Client: The target is a DUF7674 domain-containing protein from the Chryseobacterium group: MQKINQKKTVEYLKAFYPDIKNEITNLSDRNNFAGIMQTTVDHMKDLLEQTKIQSMIRNLKRMDWIYKRGNSYVRYLIENIFIRSFESLKRKTNPQQWRFLFQEIPADFKNIYMEQTRRDHQLINRS

The starting antibody Fv is: VH: QVQLVQSGAEVKKPGASVKVSCKASGYTFTFYEIHWVRQAPGQGLEWMGYIDPDNGETKYNEKFRGKATMTSDTSASTAYMELSSLRSDDTAVYYCAREDLIGEGLSYWGQGTTVTVSS VL: DIVMTQSPSTLSASVGDRVTITCKASQDILEFLAWYQQKPGKAPKLLISDASTLQSGVPSRFSGSGSGTEFTLTISSLQPDDFATYFCQQTFSEEFTFGQGTKLEIK

Here is the predicted structure of the unmutated complex.
């Protein structure tokens, strides 16, 4: 299977996120792929506010499917926008919600998130 | 271990209603949707819908909208499915079920509840 | 609605045979497909997730393959315990749909 580029990613995201399909389409018409990824983050935060944790987990697994098959640009957007948002999600959860959500986060995403967190702590401590 | 234990068999007349229960144990009840699946005698499996016990949200197969009502009682770790205006073609086995890992399919099933609708 | 169509509806086979059951989706469901086994009077048992991932405790003679719209379940050497009805199910949508089933009978 050929690697998924940003245009194909948009088609999958519209199918996975029907509630924000119109916003994804508008951003895609403007070639704003970073904005599209940010919109998926905003949607995850909305789902959390509605206590729709299982919908969040489905979306995590669908994003992981894209990540495993994405070209370098798609993987960059997922790592630096989507996964980068996990710390913000953590701060909005109680410990029981986070434990459940974290056990369901795909292994690749856990590793990336933990490495990002470790590097952030090293940068803070280096002054 | 995860268990789903359903209420016993029901025999009903046309026009009546029935409420099937599904008592969950071995996990945090509010973390997982409970799905309902129908199987008429000698027929295949039909997905009816789910309930999310955390927020009460339901999703119904359009075929069963208005026929089935799914609810839950979190204090009893129990999901319910009520069928209204029963007809003879509502005769079936009704299962409750849950995924193990979300997105993987239904790993845990109740034993099934036979509902027989006859005059 | 994502329609799942299985073939054949009934399959007769002997112990030791290699059997293949197919499942077609009415749209691209990527790899989000499950296979179930059901014996008379029993609830279905999940065999395979994500088109090809064997569930814990399922014998290795069961395998799944496919992506997009076409999927197969294969039993490499049929055993007496394998005579049952098999269902596919798409897990792409929150609204699940099952195939109509394939009854595997002893010849």
């Amino acid at each position: 299977m050929q690697k998924i580029n940003q245009k194909k990613t948009v088609e999958y995201l519209k199918a996975f996120y029907p509630d924000i399909k119109n916003e994804i389409t508008n951003l895609s018409d403007r070639n704003n792929f970073a904005g599209i990824m940010q919109t998926t983050v905003d949607h995850m935060k909305d789902l959390l506010e509605q206590t729709k944790i299982q919908s969040m987990i489905r979306n995590l697994k669908r994003m992981d499917w894209i990540y495993k098959r994405g070209n370098s640009y798609v993987r960059y957007l997922i790592e630096n926008i989507f996964i980068r948002s996990f710390e913000s999600l953590k701060r909005k959860t109680n410990p029981q919600q986070w434990r459940f959500l974290f056990q369901e986060i795909p292994a690749d995403f856990k590793n990336i998130y933990m490495e990002q967190t470790r590097r952030d702590h090293q940068l803070i401590n280096r002054s | 271990q995860v268990q789903l234990v359903q209420s016993g068999a029901e025999v009903k007349k046309p026009g009546a209603s029935v409420k099937v229960s599904c008592k969950a144990s071995g996990y945090t009840f509010t973390f997982y949707e409970i799905h309902w699946v129908r199987q008429a005698p000698g027929q295949g499996l039909e997905w009816m819908g789910y309930i999310d016990p955390d927020n009460g949200e339901t999703k119904y197969n359009e075929k069963f909208r208005g026929k089935a009502t799914m609810t839950s009682d979190t204090s009893a770790s129990t999901a319910y499915m009520e069928l209204s205006s029963l007809r003879s073609d509502d005769t079936a086995v009704y299962y409750c079920a849950r995924e193990d890992l979300i997105g993987e399919g239904l790993s845990y099933w109740g034993q099934g509840t036979t509902v027989t609708v006859s005059s | 609605d994502i329609v799942m169509t299985q073939s054949p509806s009934t399959l007769s086979a002997s112990v030791g045979d290699r059997v293949t059951i197919t499942c077609k989706a009415s749209q691209d469901i990527l790899e989000f497909l499950a296979w179930y086994q059901q014996k008379p009077g029993k609830a279905p048992k999940l065999l395979i997730s994500d088109a090809s991932t064997l569930q814990s405790g399922v014998p290795s003679r069961f395998s799944g393959s496919g992506s997009g719209t076409e999927f197969t379940l294969t039993i490499s050497s049929l055993q007496p315990d394998d005579f049952a009805t098999y269902f596919c199910q798409q897990t792409f949508s929150e609204e699940f749909t099952f195939g109509q089933g394939t009854k595997l009978e002893i010849k």

Where does it sit?

Consultant: On a mostly helical surface. Numbering each chain sequentially, heavy-chain Ile102 rests against target Gln54, Ile57 and Arg58, while heavy-chain Phe31 and Tyr32 meet target Phe100. The light chain covers target Tyr12, Phe16 and Trp65, and binder glutamates pair with target Lys52, Arg58 and Arg69. All structures and outcomes here are computed, not measured.

Client: What does light-chain Phe96Trp do in the first round?

Consultant: Phe96, in CDR-L3, has no steady target contact. The substitution is predicted to improve binding, and this variant becomes the template, our running best. Tryptophan makes no steady contact either, and light-chain Glu94 stops packing against target Arg58, so the contacts don't explain the gain.

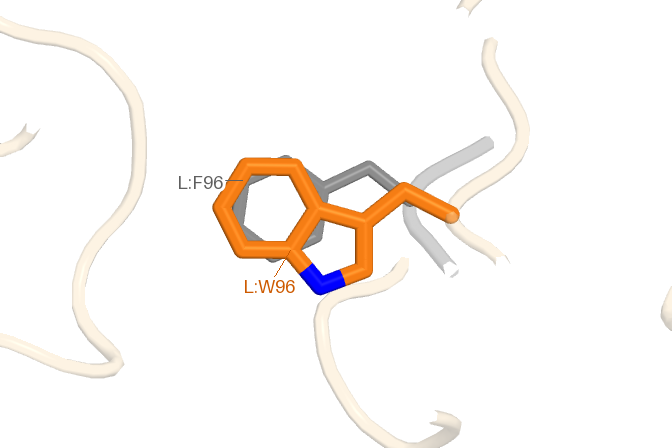
Light-chain Phe96Trp has no target residue near enough to draw; close-ups show old side chains gray, new ones orange and target residues blue. Throughout, dashed lines are the polar contacts of just the one model drawn; the discussion ignores those that don't recur across predictions.

Client: And heavy-chain Asp54Tyr?

Consultant: Asp54, in CDR-H2, grazes target Thr51 and Ile53. Predicted binding is about the same, so the template stays. Tyrosine packs against target Thr51 and hydrogen-bonds to Gln97, showing that added contacts need not bring a benefit.

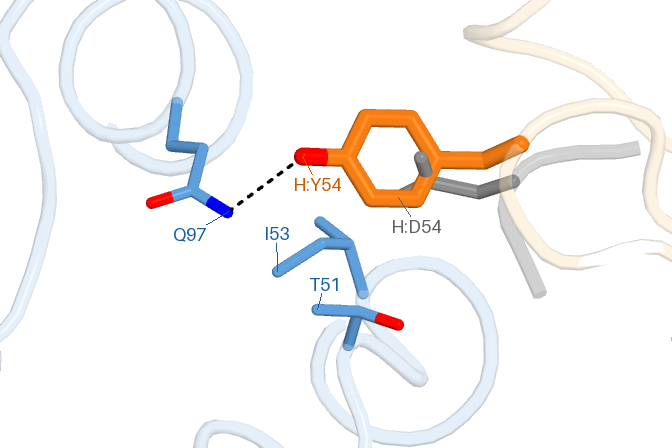
Heavy-chain Asp54Tyr is shown with target Thr51, Ile53 and Gln97.

Client: What about light-chain Phe32Trp?

Consultant: Phe32, in CDR-L1, lies against target Phe16 and Trp65. Tryptophan is predicted to impair binding and is dropped. It keeps both partners and adds target Arg62, but hydrogen bonds vanish between light-chain Thr91 and target Arg62, and between heavy-chain Asn55 and target Gln50. The larger ring may shift the fit.

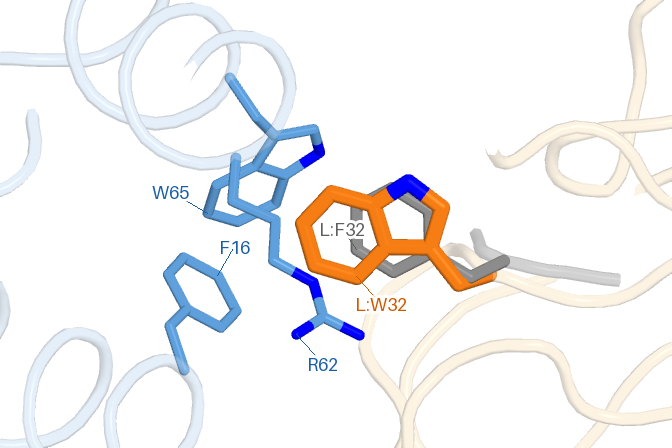
Light-chain Phe32Trp is shown with target Phe16, Arg62 and Trp65.

Client: How does heavy-chain Phe31His fare?

Consultant: Phe31, in CDR-H1, packs against target Gln96 and Phe100, and its backbone hydrogen-bonds to target Gln54. Predicted binding hardly moves, so phenylalanine stays. Histidine loses only the Gln96 contact, which suggests that contact is dispensable.

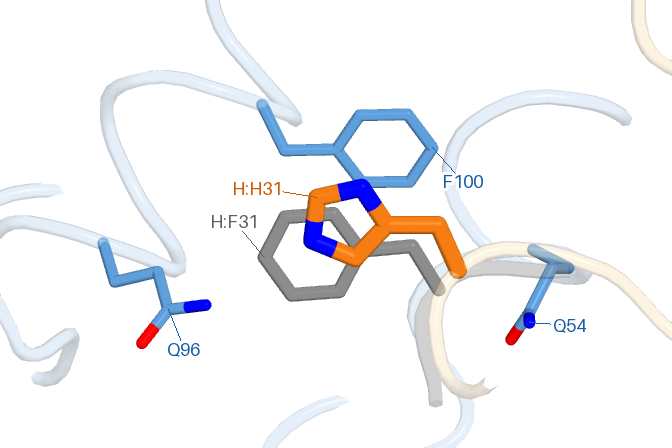
Heavy-chain Phe31His is shown with target Gln54, Gln96 and Phe100.

Client: And heavy-chain Leu101Ile?

Consultant: Leu101, in CDR-H3, brushes target Lys61 and Glu104. Binding is predicted to hold steady, and the template stands. Isoleucine just skims Lys61; presumably neither hydrocarbon side chain offers these charged residues much.

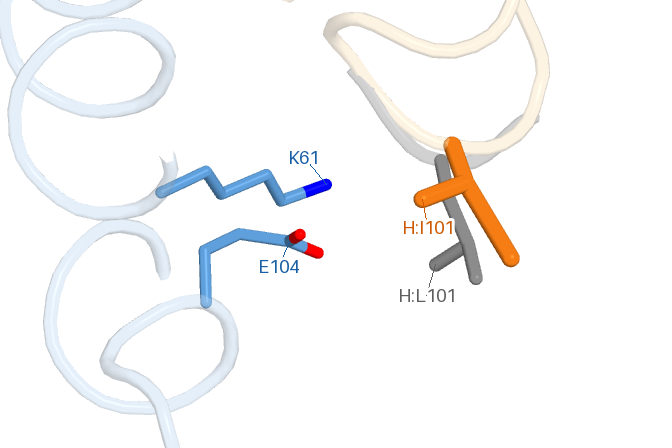
Heavy-chain Leu101Ile is shown with target Lys61 and Glu104.

Client: What happens with heavy-chain Phe31Tyr?

Consultant: This adds a hydroxyl to the ring touching target Gln96 and Phe100. It is predicted to diminish binding and is not kept. Tyrosine retains Phe100 and the backbone bond to target Gln54, just as the tolerated histidine does, so the contacts leave the difference unexplained.

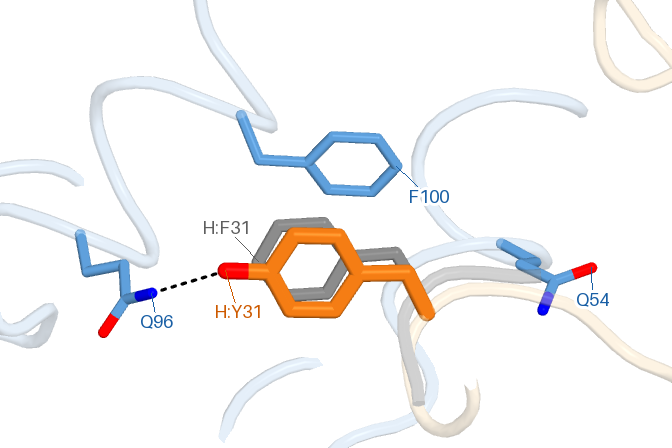
Heavy-chain Phe31Tyr is shown with target Gln54, Gln96 and Phe100.

Client: What about heavy-chain Phe31Ile/Ile102Val?

Consultant: Phe31 has the contacts just described. Ile102, in CDR-H3, packs against target Gln54, Ile57 and Arg58, and its backbone hydrogen-bonds to target Lys61. The pair is predicted to impair binding severely and is discarded. No reliable pose emerges. Both smaller side chains could sacrifice packing, but their effects cannot be separated.

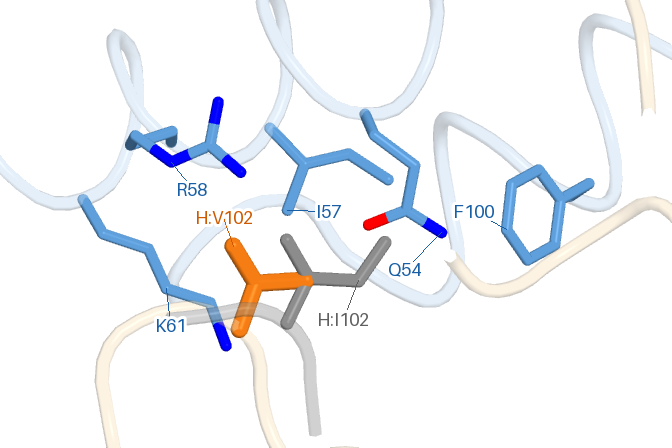
Heavy-chain Ile102Val is shown with target Gln54, Ile57, Arg58, Lys61 and Phe100.

Client: And heavy-chain Ile102Pro alone?

Consultant: It replaces that same isoleucine against target Gln54, Ile57 and Arg58. It is predicted to diminish binding sharply, so the template is unchanged. The pose is again uncertain. Proline has less reach and restricts the backbone, either of which could spoil the loop's fit.

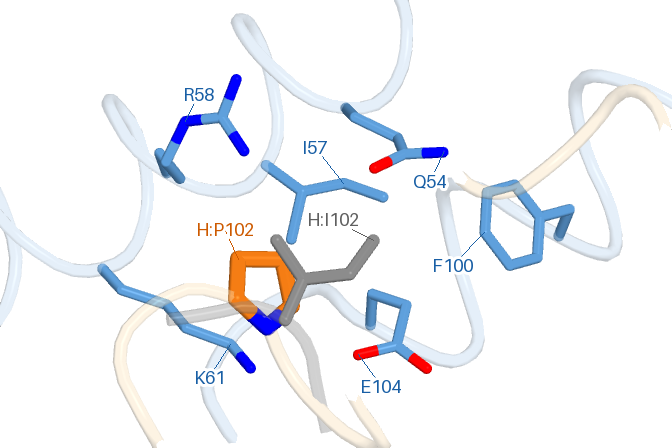
Heavy-chain Ile102Pro is laid onto the earlier design's pose, with target Gln54, Ile57, Arg58, Lys61, Phe100 and Glu104.

Client: What does heavy-chain Tyr50Leu/Leu101Ser do?

Consultant: Tyr50, in CDR-H2, has no lasting target contact, and Leu101 only brushes target Lys61 and Glu104. Together the substitutions are predicted to boost binding greatly, and both enter the template. Leu50 also lacks a steady contact, while Ser101 hydrogen-bonds to both charged residues. A small hydroxyl plausibly suits this polar spot, though the round isolates neither substitution.

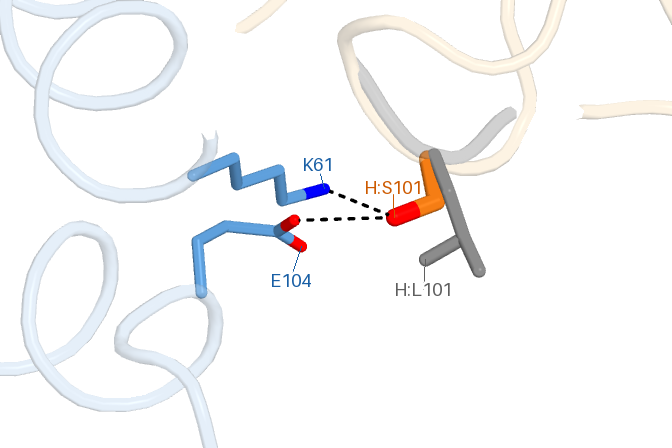
Heavy-chain Leu101Ser is shown with target Lys61 and Glu104.

Client: And heavy-chain Thr28Lys?

Consultant: Thr28, in CDR-H1, lightly touches target Gln96. Predicted binding is essentially unchanged, so threonine remains. Lysine packs against Gln96, apparently to little effect.

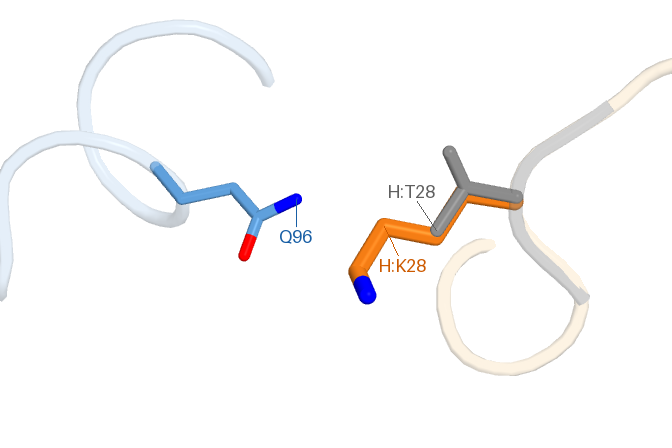
Heavy-chain Thr28Lys is shown with target Gln96.

Client: How about heavy-chain Asp52Asn?

Consultant: Asp52, in CDR-H2, makes glancing contact with target Thr51 and Gln54. Asparagine is predicted to improve binding and joins the template. It hydrogen-bonds to Gln54 and the backbone of Thr51, probably because its amide can donate hydrogen bonds where a carboxylate only accepts them. Heavy-chain Ile102 also gains a backbone bond to target Glu104, while heavy-chain Phe31 picks up target Gln97 and loses its bond to Gln54.

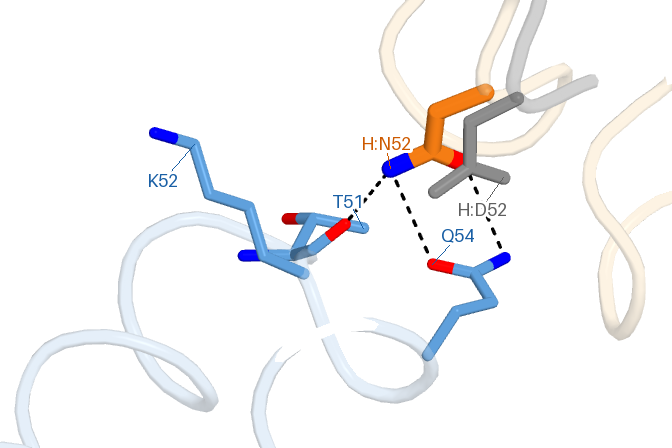
Heavy-chain Asp52Asn is shown with target Thr51, Lys52 and Gln54.

Client: What follows from heavy-chain Asn52Tyr/Ile102Trp?

Consultant: Asn52 bonds to target Thr51 and Gln54; Ile102 packs around target Ile57 and bonds to Lys61 and Glu104. The pair is predicted to impair binding greatly and is set aside. Tyr52 trades its hydrogen bonds for packing against target Lys52, Trp102 merely grazes target Lys61, and heavy-chain Ser101 loses its bond to that lysine. New CDR-H1 contacts with target Ile53 and Gln54 suggest that the added bulk displaces the binder, but neither substitution can be singled out.

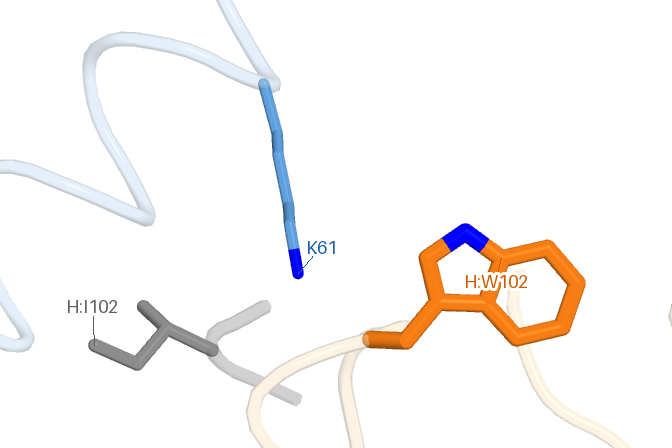
Heavy-chain Ile102Trp is shown with target Lys61, the old binder laid onto the new pose.

Client: And heavy-chain Ile102Arg?

Consultant: This puts a charge where isoleucine meets target Gln54, Ile57 and Arg58. It is predicted to diminish binding severely, so isoleucine stays. Arginine retains only a faint touch on target Lys61. Heavy-chain Thr30 and Asn52 lose their bonds to target Gln54, although heavy-chain Glu104 gains a salt bridge to target Arg62. A long cation probably fits poorly beside target Arg58 and Lys61.

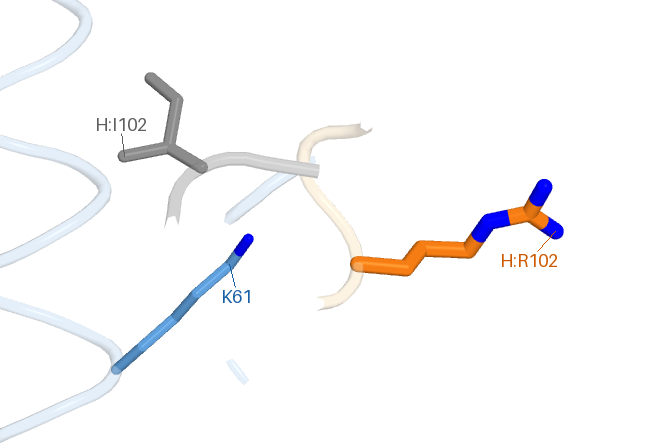
Heavy-chain Ile102Arg is shown with target Lys61, the old binder laid onto the new pose.

Client: What about heavy-chain Phe31Tyr/Asp54Ala?

Consultant: In the template, Phe31 touches target Gln96, Gln97 and Phe100, and Asp54 rests against target Thr51. The pair is predicted to impair binding and is not adopted. Ala54 still meets Thr51. Tyr31 keeps Phe100 and exchanges its other packing for hydrogen bonds to target Gln54 and Gln96, while heavy-chain Ile102 loses its bond to target Glu104. The decline is consistent with Phe31Tyr alone, but alanine's share is unknown.

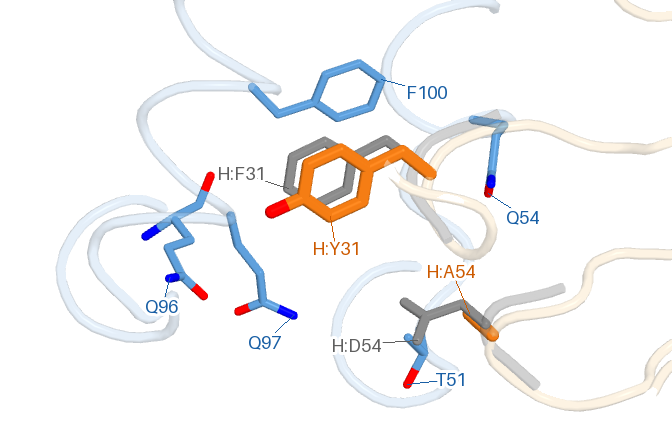
Heavy-chain Phe31Tyr/Asp54Ala is shown with target Thr51, Gln54, Gln96, Gln97 and Phe100.

Client: Which variant ranks highest?

Consultant: The one with light-chain Phe96Trp and heavy-chain Tyr50Leu/Asp52Asn/Leu101Ser. Its interface is modelled with confidence, and it is predicted to bind far better than the start: VH: QVQLVQSGAEVKKPGASVKVSCKASGYTFTFYEIHWVRQAPGQGLEWMGLINPDNGETKYNEKFRGKATMTSDTSASTAYMELSSLRSDDTAVYYCAREDSIGEGLSYWGQGTTVTVSS VL: DIVMTQSPSTLSASVGDRVTITCKASQDILEFLAWYQQKPGKAPKLLISDASTLQSGVPSRFSGSGSGTEFTLTISSLQPDDFATYFCQQTFSEEWTFGQGTKLEIK

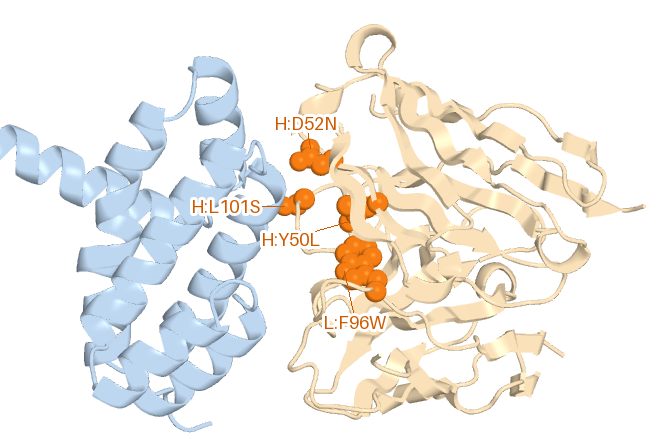
The final complex shows the target pale blue, the binder pale orange and side chains that differ from the start as orange spheres.

Client: So what does this target want from a binder?

Consultant: The predictions favor isoleucine at heavy-chain 102, against target Gln54, Ile57 and Arg58, supported by small hydrogen-bonding side chains: heavy-chain Asn52 for target Thr51 and Gln54, and heavy-chain Ser101, assessed only alongside Leu50, for target Lys61 and Glu104. They favor phenylalanine at heavy-chain 31, where histidine is tolerated, and at light-chain 32, both facing target aromatics, plus tryptophan at light-chain 96 for unclear reasons. The top model also pairs binder glutamates with target Lys52, Arg58 and Arg69, though no round tests them.

The predictions disfavor proline or arginine at heavy-chain 102, the paired substitutions placing valine or tryptophan there, tyrosine at heavy-chain 31 and tryptophan at light-chain 32.